Researcher: The target is a collagen-like protein from Bacillota: MYTNFYPRPQRGSSNSCPEWCTIPIPIIPGPQGPAGPQGEPGPQGEPGPTIAATASLSSHAQQVFSPPNYGTVQFDQALELNNITLSSSGRFAIIQIPGLYLFEYGVRSSTGLPGTCTISFSPGGIDQGGTIALSANTLVTGSIIRRIAIQSFVGLHIDSTDNNSSITLPASEDYSNAFLTIARIGPYPV

The starting nanobody, numbered sequentially, is: QVQLQESGGGLVQPGGSLRLSCAASGSISGIDFMGWYRQTPGNQRELVATISERDSAVYADSLKGRFTISRENAENTVYLQMNSLKPEDTAIYYCKYEKIGFRSRWLDYWGQGTQVTVSS

Modelled complex:
Amino acid sequence: MYTNFYPRPQRGSSNSCPEWCTIPIPIIPGPQGPAGPQGEPGPQGEPGPTIAATASLSSHAQQVFSPPNYGTVQFDQALELNNITLSSSGRFAIIQIPGLYLFEYGVRSSTGLPGTCTISFSPGGIDQGGTIALSANTLVTGSIIRRIAIQSFVGLHIDSTDNNSSITLPASEDYSNAFLTIARIGPYPV
Amino acid sequence: QVQLQESGGGLVQPGGSLRLSCAASGSISGIDFMGWYRQTPGNQRELVATISERDSAVYADSLKGRFTISRENAENTVYLQMNSLKPEDTAIYYCKYEKIGFRSRWLDYWGQGTQVTVSS
């Protein structure tokens, strides 16, 4: 069975006017005038979103750092990785975006003094502002704000002031023995 | 002290390849990084690539995909494979060795540089 579409004639009005005399003269729009001049730029918009760069690194396994070289904390958990990655060794955050950064870090050691923890940067030069003295069985924390101009590695170096004591971060299933928290807080300052 | 011996520079045509090498010797200890920087006249040294004690690397964005850094830890040697070379890659290339020394002191060592020239 075929289906045809026939438009229905529009019902005409009954009046003394024939259909042709009731057809309104179409208002033919004149040609579109030229587009108006480009307006002034609008008000400056809101500042663009700040590029997020974050990492929350922690460690739970036992780590022992011994003379003469000691070493860098190896992280076994990495959360909130945004434009920051963890190195293949687990020892370094890799910062890829230049900016002003906040670093929070902490270490719980069974040994304490003469142990120290230093936040370390590569490429970095000499930076003396990020060393904390350890305290036995106590989480000791440090904080630093630092500008990062080029892609960089960041890690926590464990050392001792006597170059003779071993430093132990004890294992725990329930608590981290070290952490490094990184947040980009602004663009690279000029 | 750490001494750095660079090699592999030279003259190459555009689109060509070079492999730079740098051997570190002396007081090699602790956690270290090796890398390459380059410098044109009148400018500061700029990062090309840095590699960690294992194989994690960072690169300058402009060199993405053309250059590869690698490292042989048994030889304390770092390599820079440079492919698809352009005239703007013409520079002195410096090897850098970084380590954390006693009392967490960050120590940097530089090579003398090797010239790379890319021209017809």

Modeller: All structures and binding effects here are computed, not measured.

Researcher: Claim: the S56→D/W106→Y variant and the starting design are predicted to bind about equally. True or false?

Modeller: False; predicted binding improves, making this variant the baseline. In CDR2, S56 hydrogen-bonds only to target S88, whereas D56 reaches the whole S87–S89 loop, whose hydroxyls and backbone amides suit a carboxylate. In CDR3, Y106 trades tryptophan's broad contact for a smaller one, with a hydrogen bond to target G124's backbone. Either substitution could be responsible.

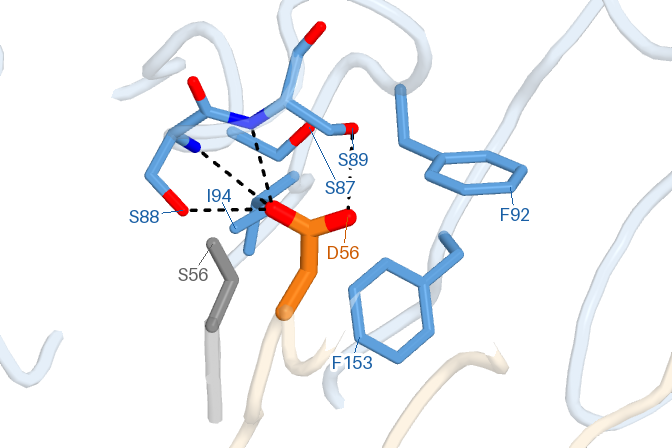
S56→D beside target S87, S88 and S89, with the old side chain gray, the new one orange and target residues blue. Only one of the repeated predictions is pictured each time, with dashes for its possible hydrogen bonds; some don't hold up in repeat predictions, and the text doesn't count them.

Researcher: True or false: S29→T/S52→D changes predicted binding very little.

Modeller: True, so the baseline stays. CDR1 position 29 grazes target N69 either way, and CDR2 position 52 moves from target F92 to F153. Binder E53 gains a salt bridge to target R91 while D56 loses some hydrogen bonds, which may cancel out.

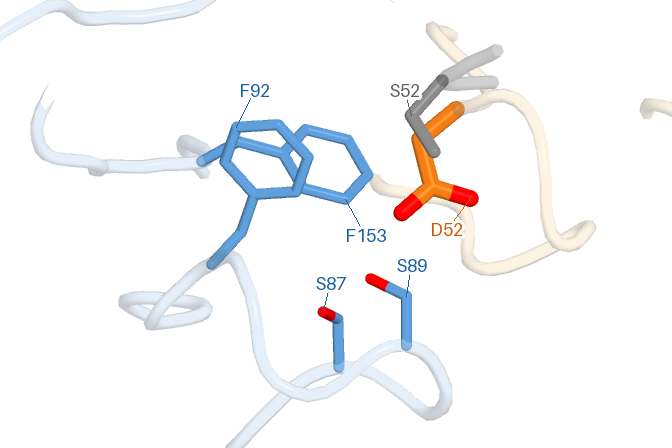
S52→D near target F92 and F153.

Researcher: Label D32→S/D56→S as a predicted gain, loss or neutral.

Modeller: A large loss, with no reliable bound arrangement. D32 in CDR1 has no stable target contact, so losing D56's hydrogen bonds is the likelier cause. Yet the starting design docks with S56, so D32 may matter too.

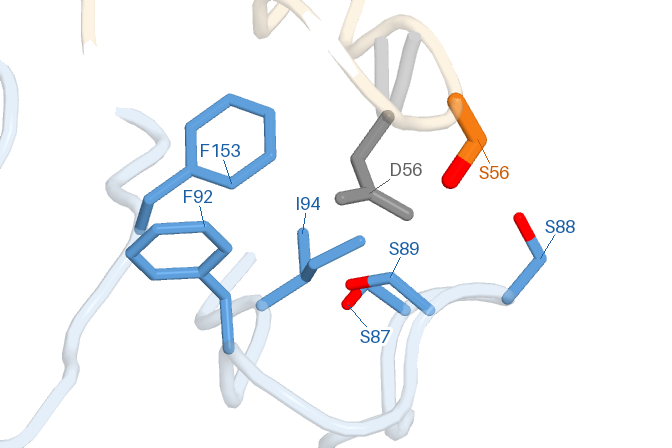
D56→S beside target S87, S88 and S89.

Researcher: If I31→S/S52→D were made, would predicted binding suffer?

Modeller: No, it would improve, and both substitutions join the baseline. CDR1 position 31 gives up its contact with target G71, D52 meets target F153, and binder E53 again pairs with target R91. Since S52→D is neutral alongside S29→T, the small, polar S31 may make the difference, though its contacts don't show how.

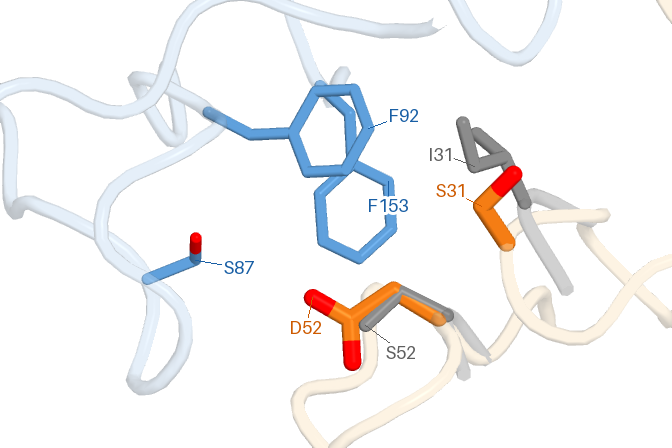
I31→S/S52→D near target S87, F92 and F153, with the old binder laid onto the new pose.

Researcher: True or false: the F102→S/S104→E variant is predicted to bind less tightly than the baseline.

Modeller: False; it is roughly equal and isn't kept. CDR3 loses F102's contact with target T161–N163 and S104's hydrogen bonds to target D159, suggesting that these loop contacts are dispensable here.

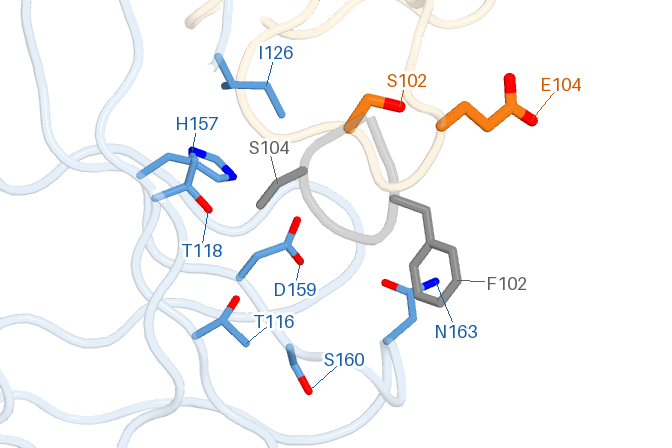
F102→S/S104→E near target D159, S160 and N163.

Researcher: Claim: E53→Y/R54→S/V58→I/F102→G leaves predicted binding about the same.

Modeller: False; it gets worse. In CDR2, Y53 forfeits glutamate's salt bridge to target R91 and hydrogen bond to S89, a plausible cause. S54 and I58 keep their predecessors' packing partners, while G102 swaps side-chain contact for a backbone hydrogen bond to target D159.

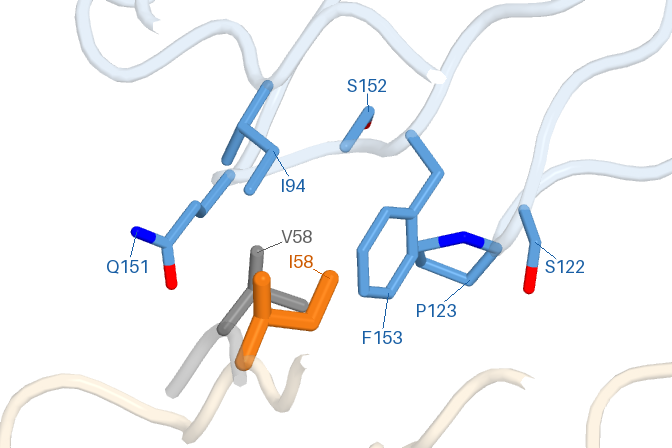
V58→I against target Q151, S152 and F153.

Researcher: True or false: I28→L/S29→T/R54→G/F102→S has little predicted effect.

Modeller: False; binding improves in the model, giving a new baseline with a shifted pose. G54 removes a positive charge near target R91 and hydrogen-bonds through its backbone to target S88. In CDR1, T29 meets target N69 and L28 has no lasting contact, while CDR3's S102 only brushes the target. Less repulsion may help, but no substitution is isolated.

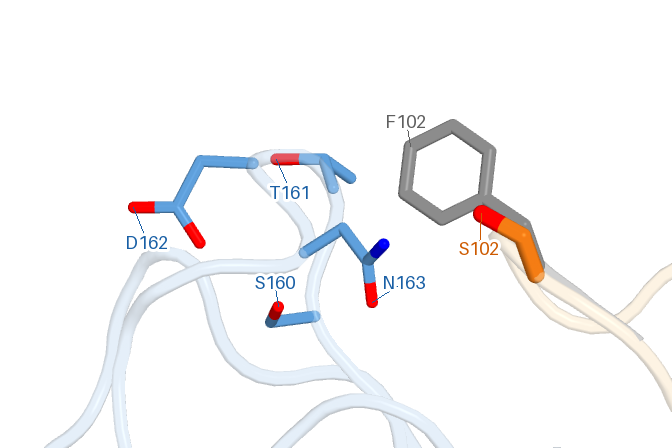
F102→S near target T161, D162 and N163.

Researcher: Is E53→D/R103→G a predicted gain, loss or neutral?

Modeller: Neutral, so the baseline stands. The shorter D53 loses the hydrogen bond to target S89 but keeps the R91 salt bridge, suggesting that charge matters more than length. In CDR3, G103 replaces arginine's glancing contacts with a backbone hydrogen bond to target D159.

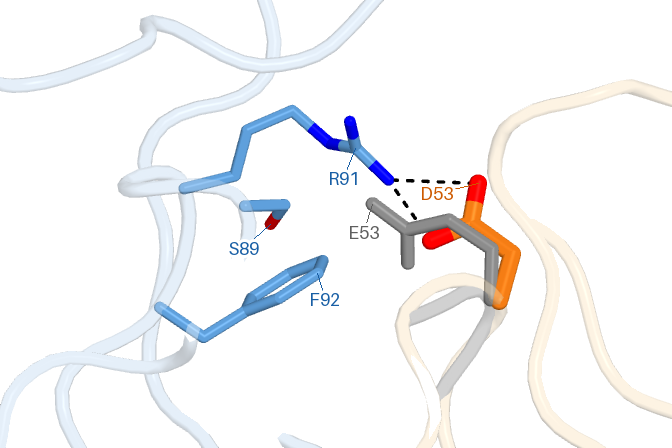
E53→D near target S89 and R91.

Researcher: Would predicted binding suffer with E53→R/V58→I/R103→G/S104→E?

Modeller: Yes, badly, and the pose moves. R53 loses the salt bridge and brings a like charge toward target R91. I58 adds contact with target I94, G103 only skims the surface, and E104 loses the bond to target D159. Both CDR3 substitutions appear in neutral variants, so I suspect the charge reversal.

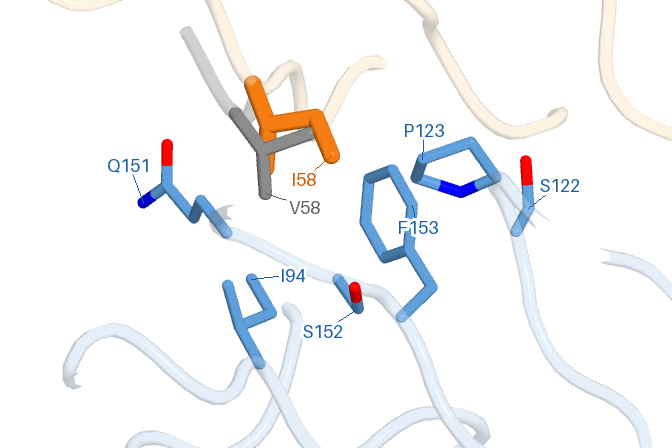
V58→I among target I94, Q151 and F153.

Researcher: True or false: D52→N/E98→D is predicted to bind less tightly than the baseline.

Modeller: True, far less tightly. N52 keeps target F153 but loses F92, and CDR3's D98 still hydrogen-bonds to target S122. The pose shifts, separating binder V58 from target S152 and binder I100 from target I126. A shorter acid at 98 might pull the binder out of place, though losing D52's charge could also matter.

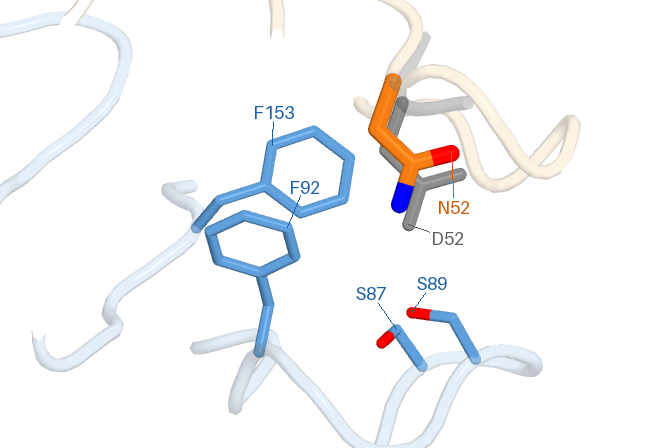
D52→N near target F92 and F153.

Researcher: Claim: F33→G/Y59→F/G101→P/Y106→W and the baseline bind about equally in the model.

Modeller: False; the variant is predicted to be much worse. Glycine removes the CDR1 ring lying against target F92, S122 and F153, probably leaving a hole in the hydrophobic centre. The pose shifts, F59 loses the backbone bond to target Q151, and W106 makes only slight contact. P101's new contacts with target I126 and H157 don't compensate.

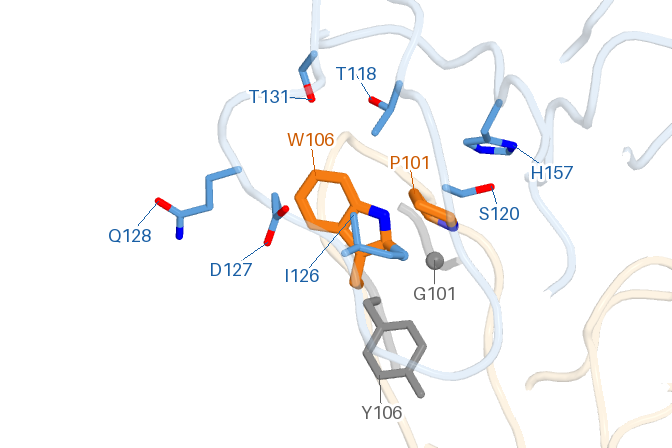
Y106→W/G101→P near target S120, I126 and H157.

Researcher: True or false: S31→N/G54→S hardly changes predicted binding.

Modeller: True, and the baseline stays. N31, like serine, only grazes target T72 and R91. S54 exchanges the backbone bond to target S88 for contact with S89. Both positions seem to tolerate small, uncharged residues.

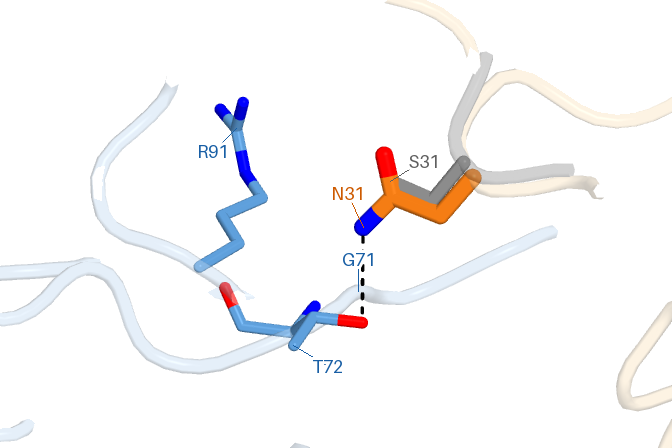
S31→N near target G71, T72 and R91.

Researcher: How would you label D56→V/E98→G/I100→T/R103→F?

Modeller: A large predicted loss, with no dependable docking. Valine cannot replace D56's hydrogen bonds to target S88, glycine cannot reach target S122 as E98 does, and threonine offers less hydrophobic surface than I100 presents to target I126 and H157. R103 has little contact to lose. The blame can't be apportioned.

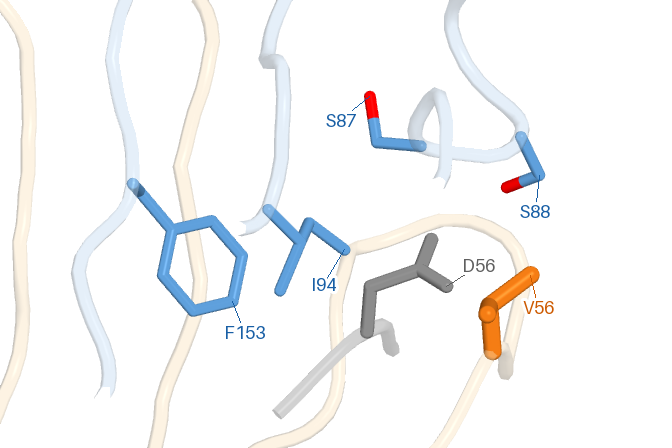
D56→V near target S87, S88 and F153.

Researcher: If E53→L/V58→I/R103→G/S104→E were made, would predicted binding suffer?

Modeller: Yes, severely, with a shifted pose. L53 loses target S89 and R91, I58 keeps valine's partners, and G103 and E104 make only fleeting contact. Leucine fares poorly like arginine, so the missing acid may matter more than repulsion. However, every variant lacking that acid also carries V58→I.

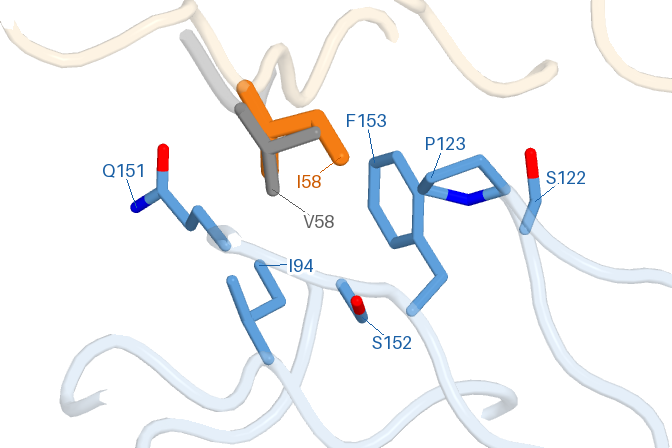
V58→I beside target Q151, S152 and F153.

Researcher: True or false: D56→G/Y106→R is predicted to bind less tightly than the baseline.

Modeller: True. G56 loses the hydrogen bonds to target S88 and only brushes I94 and F153, while R106 keeps target I126 but not G125. In the shifted pose, binder D52 and D55 bond to the target's serine loop, apparently without replacing D56.

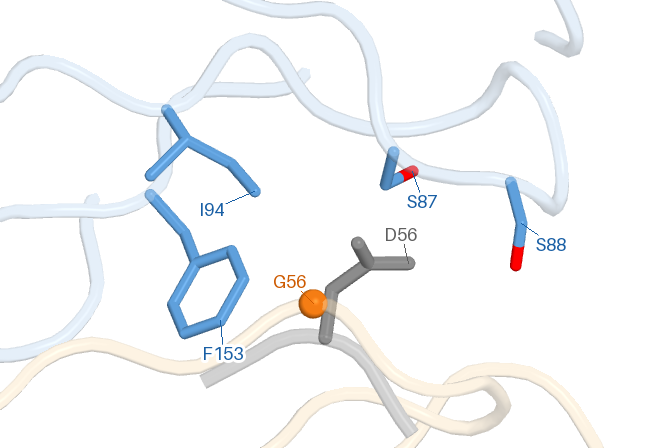
D56→G near target S88, I94 and F153.

Researcher: Claim: M34→I/Y106→R makes no real difference to predicted binding.

Modeller: False; it improves and becomes the baseline. R106 lies along target G125 and hydrogen-bonds to G124's backbone, a suitable partner for arginine's donors. As the pose shifts, framework L47 meets target P123 and binder S104 adds a bond to target D159. CDR1 position 34 has no stable contact either way but could act indirectly. This result also points to D56→G as the previous variant's problem.

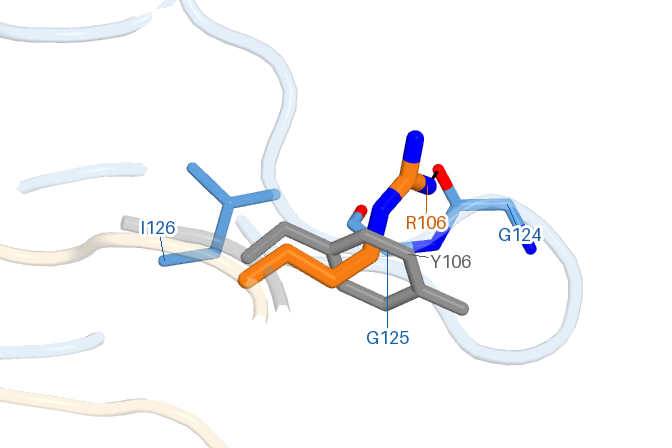
Y106→R beside target G124, G125 and I126.

Researcher: True or false: T50→Q/V58→H changes predicted binding very little.

Modeller: False; it deteriorates sharply. Both CDR2 positions still touch target F153, but H58 loses Q151 and S152, and the shifted pose pulls binder L47 off target P123 and I150. Larger polar side chains probably fit poorly around that ring.

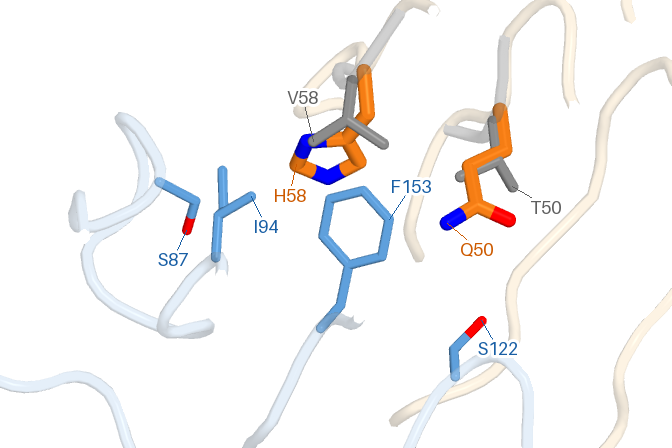
V58→H/T50→Q near target I94, S122 and F153, with the old binder laid onto the new pose.

Researcher: Which design is best overall, and what does this target want?

Modeller: The baseline carrying M34→I/Y106→R has a confidently modelled interface and is predicted to bind far better than the start: QVQLQESGGGLVQPGGSLRLSCAASGSLTGSDFIGWYRQTPGNQRELVATIDEGDDAVYADSLKGRFTISRENAENTVYLQMNSLKPEDTAIYYCKYEKIGSRSRRLDYWGQGTQVTVSS

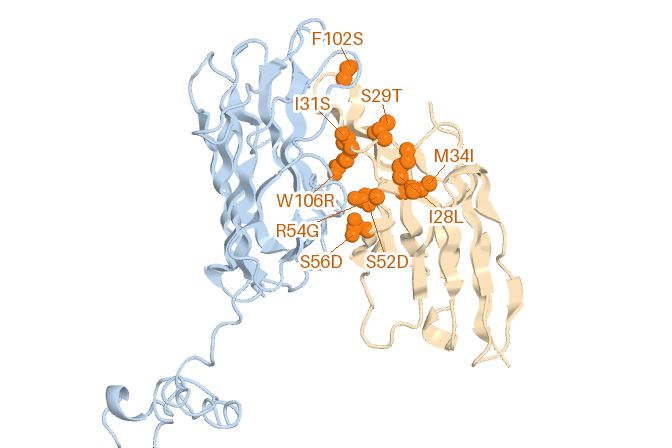
The final complex, with the target pale blue, the binder pale orange and side chains that differ from the start as orange spheres.

Modeller: The predictions favor a snug fit around target F153, made by aromatic F33 and compact T50, D52 and V58, with Y59's backbone bonding to target Q151. They favor aspartate at 56 for the target's serine loop, and a small, uncharged residue at 54. An acid at 53 also looks preferable, although its salt bridge to target R91 is not a steady feature of the final model.

In CDR3, they favor E98 reaching target S122, hydrophobic I100 against target I126 and H157, and a hydrogen-bond donor such as arginine at 106 for target G124. Positions 102–104 seem more forgiving.

Most of this is inferred from combined substitutions, but the predictions advise against stripping F33's ring, replacing the acids at 52, 53 or 56, shortening E98, or crowding target F153 with larger polar side chains.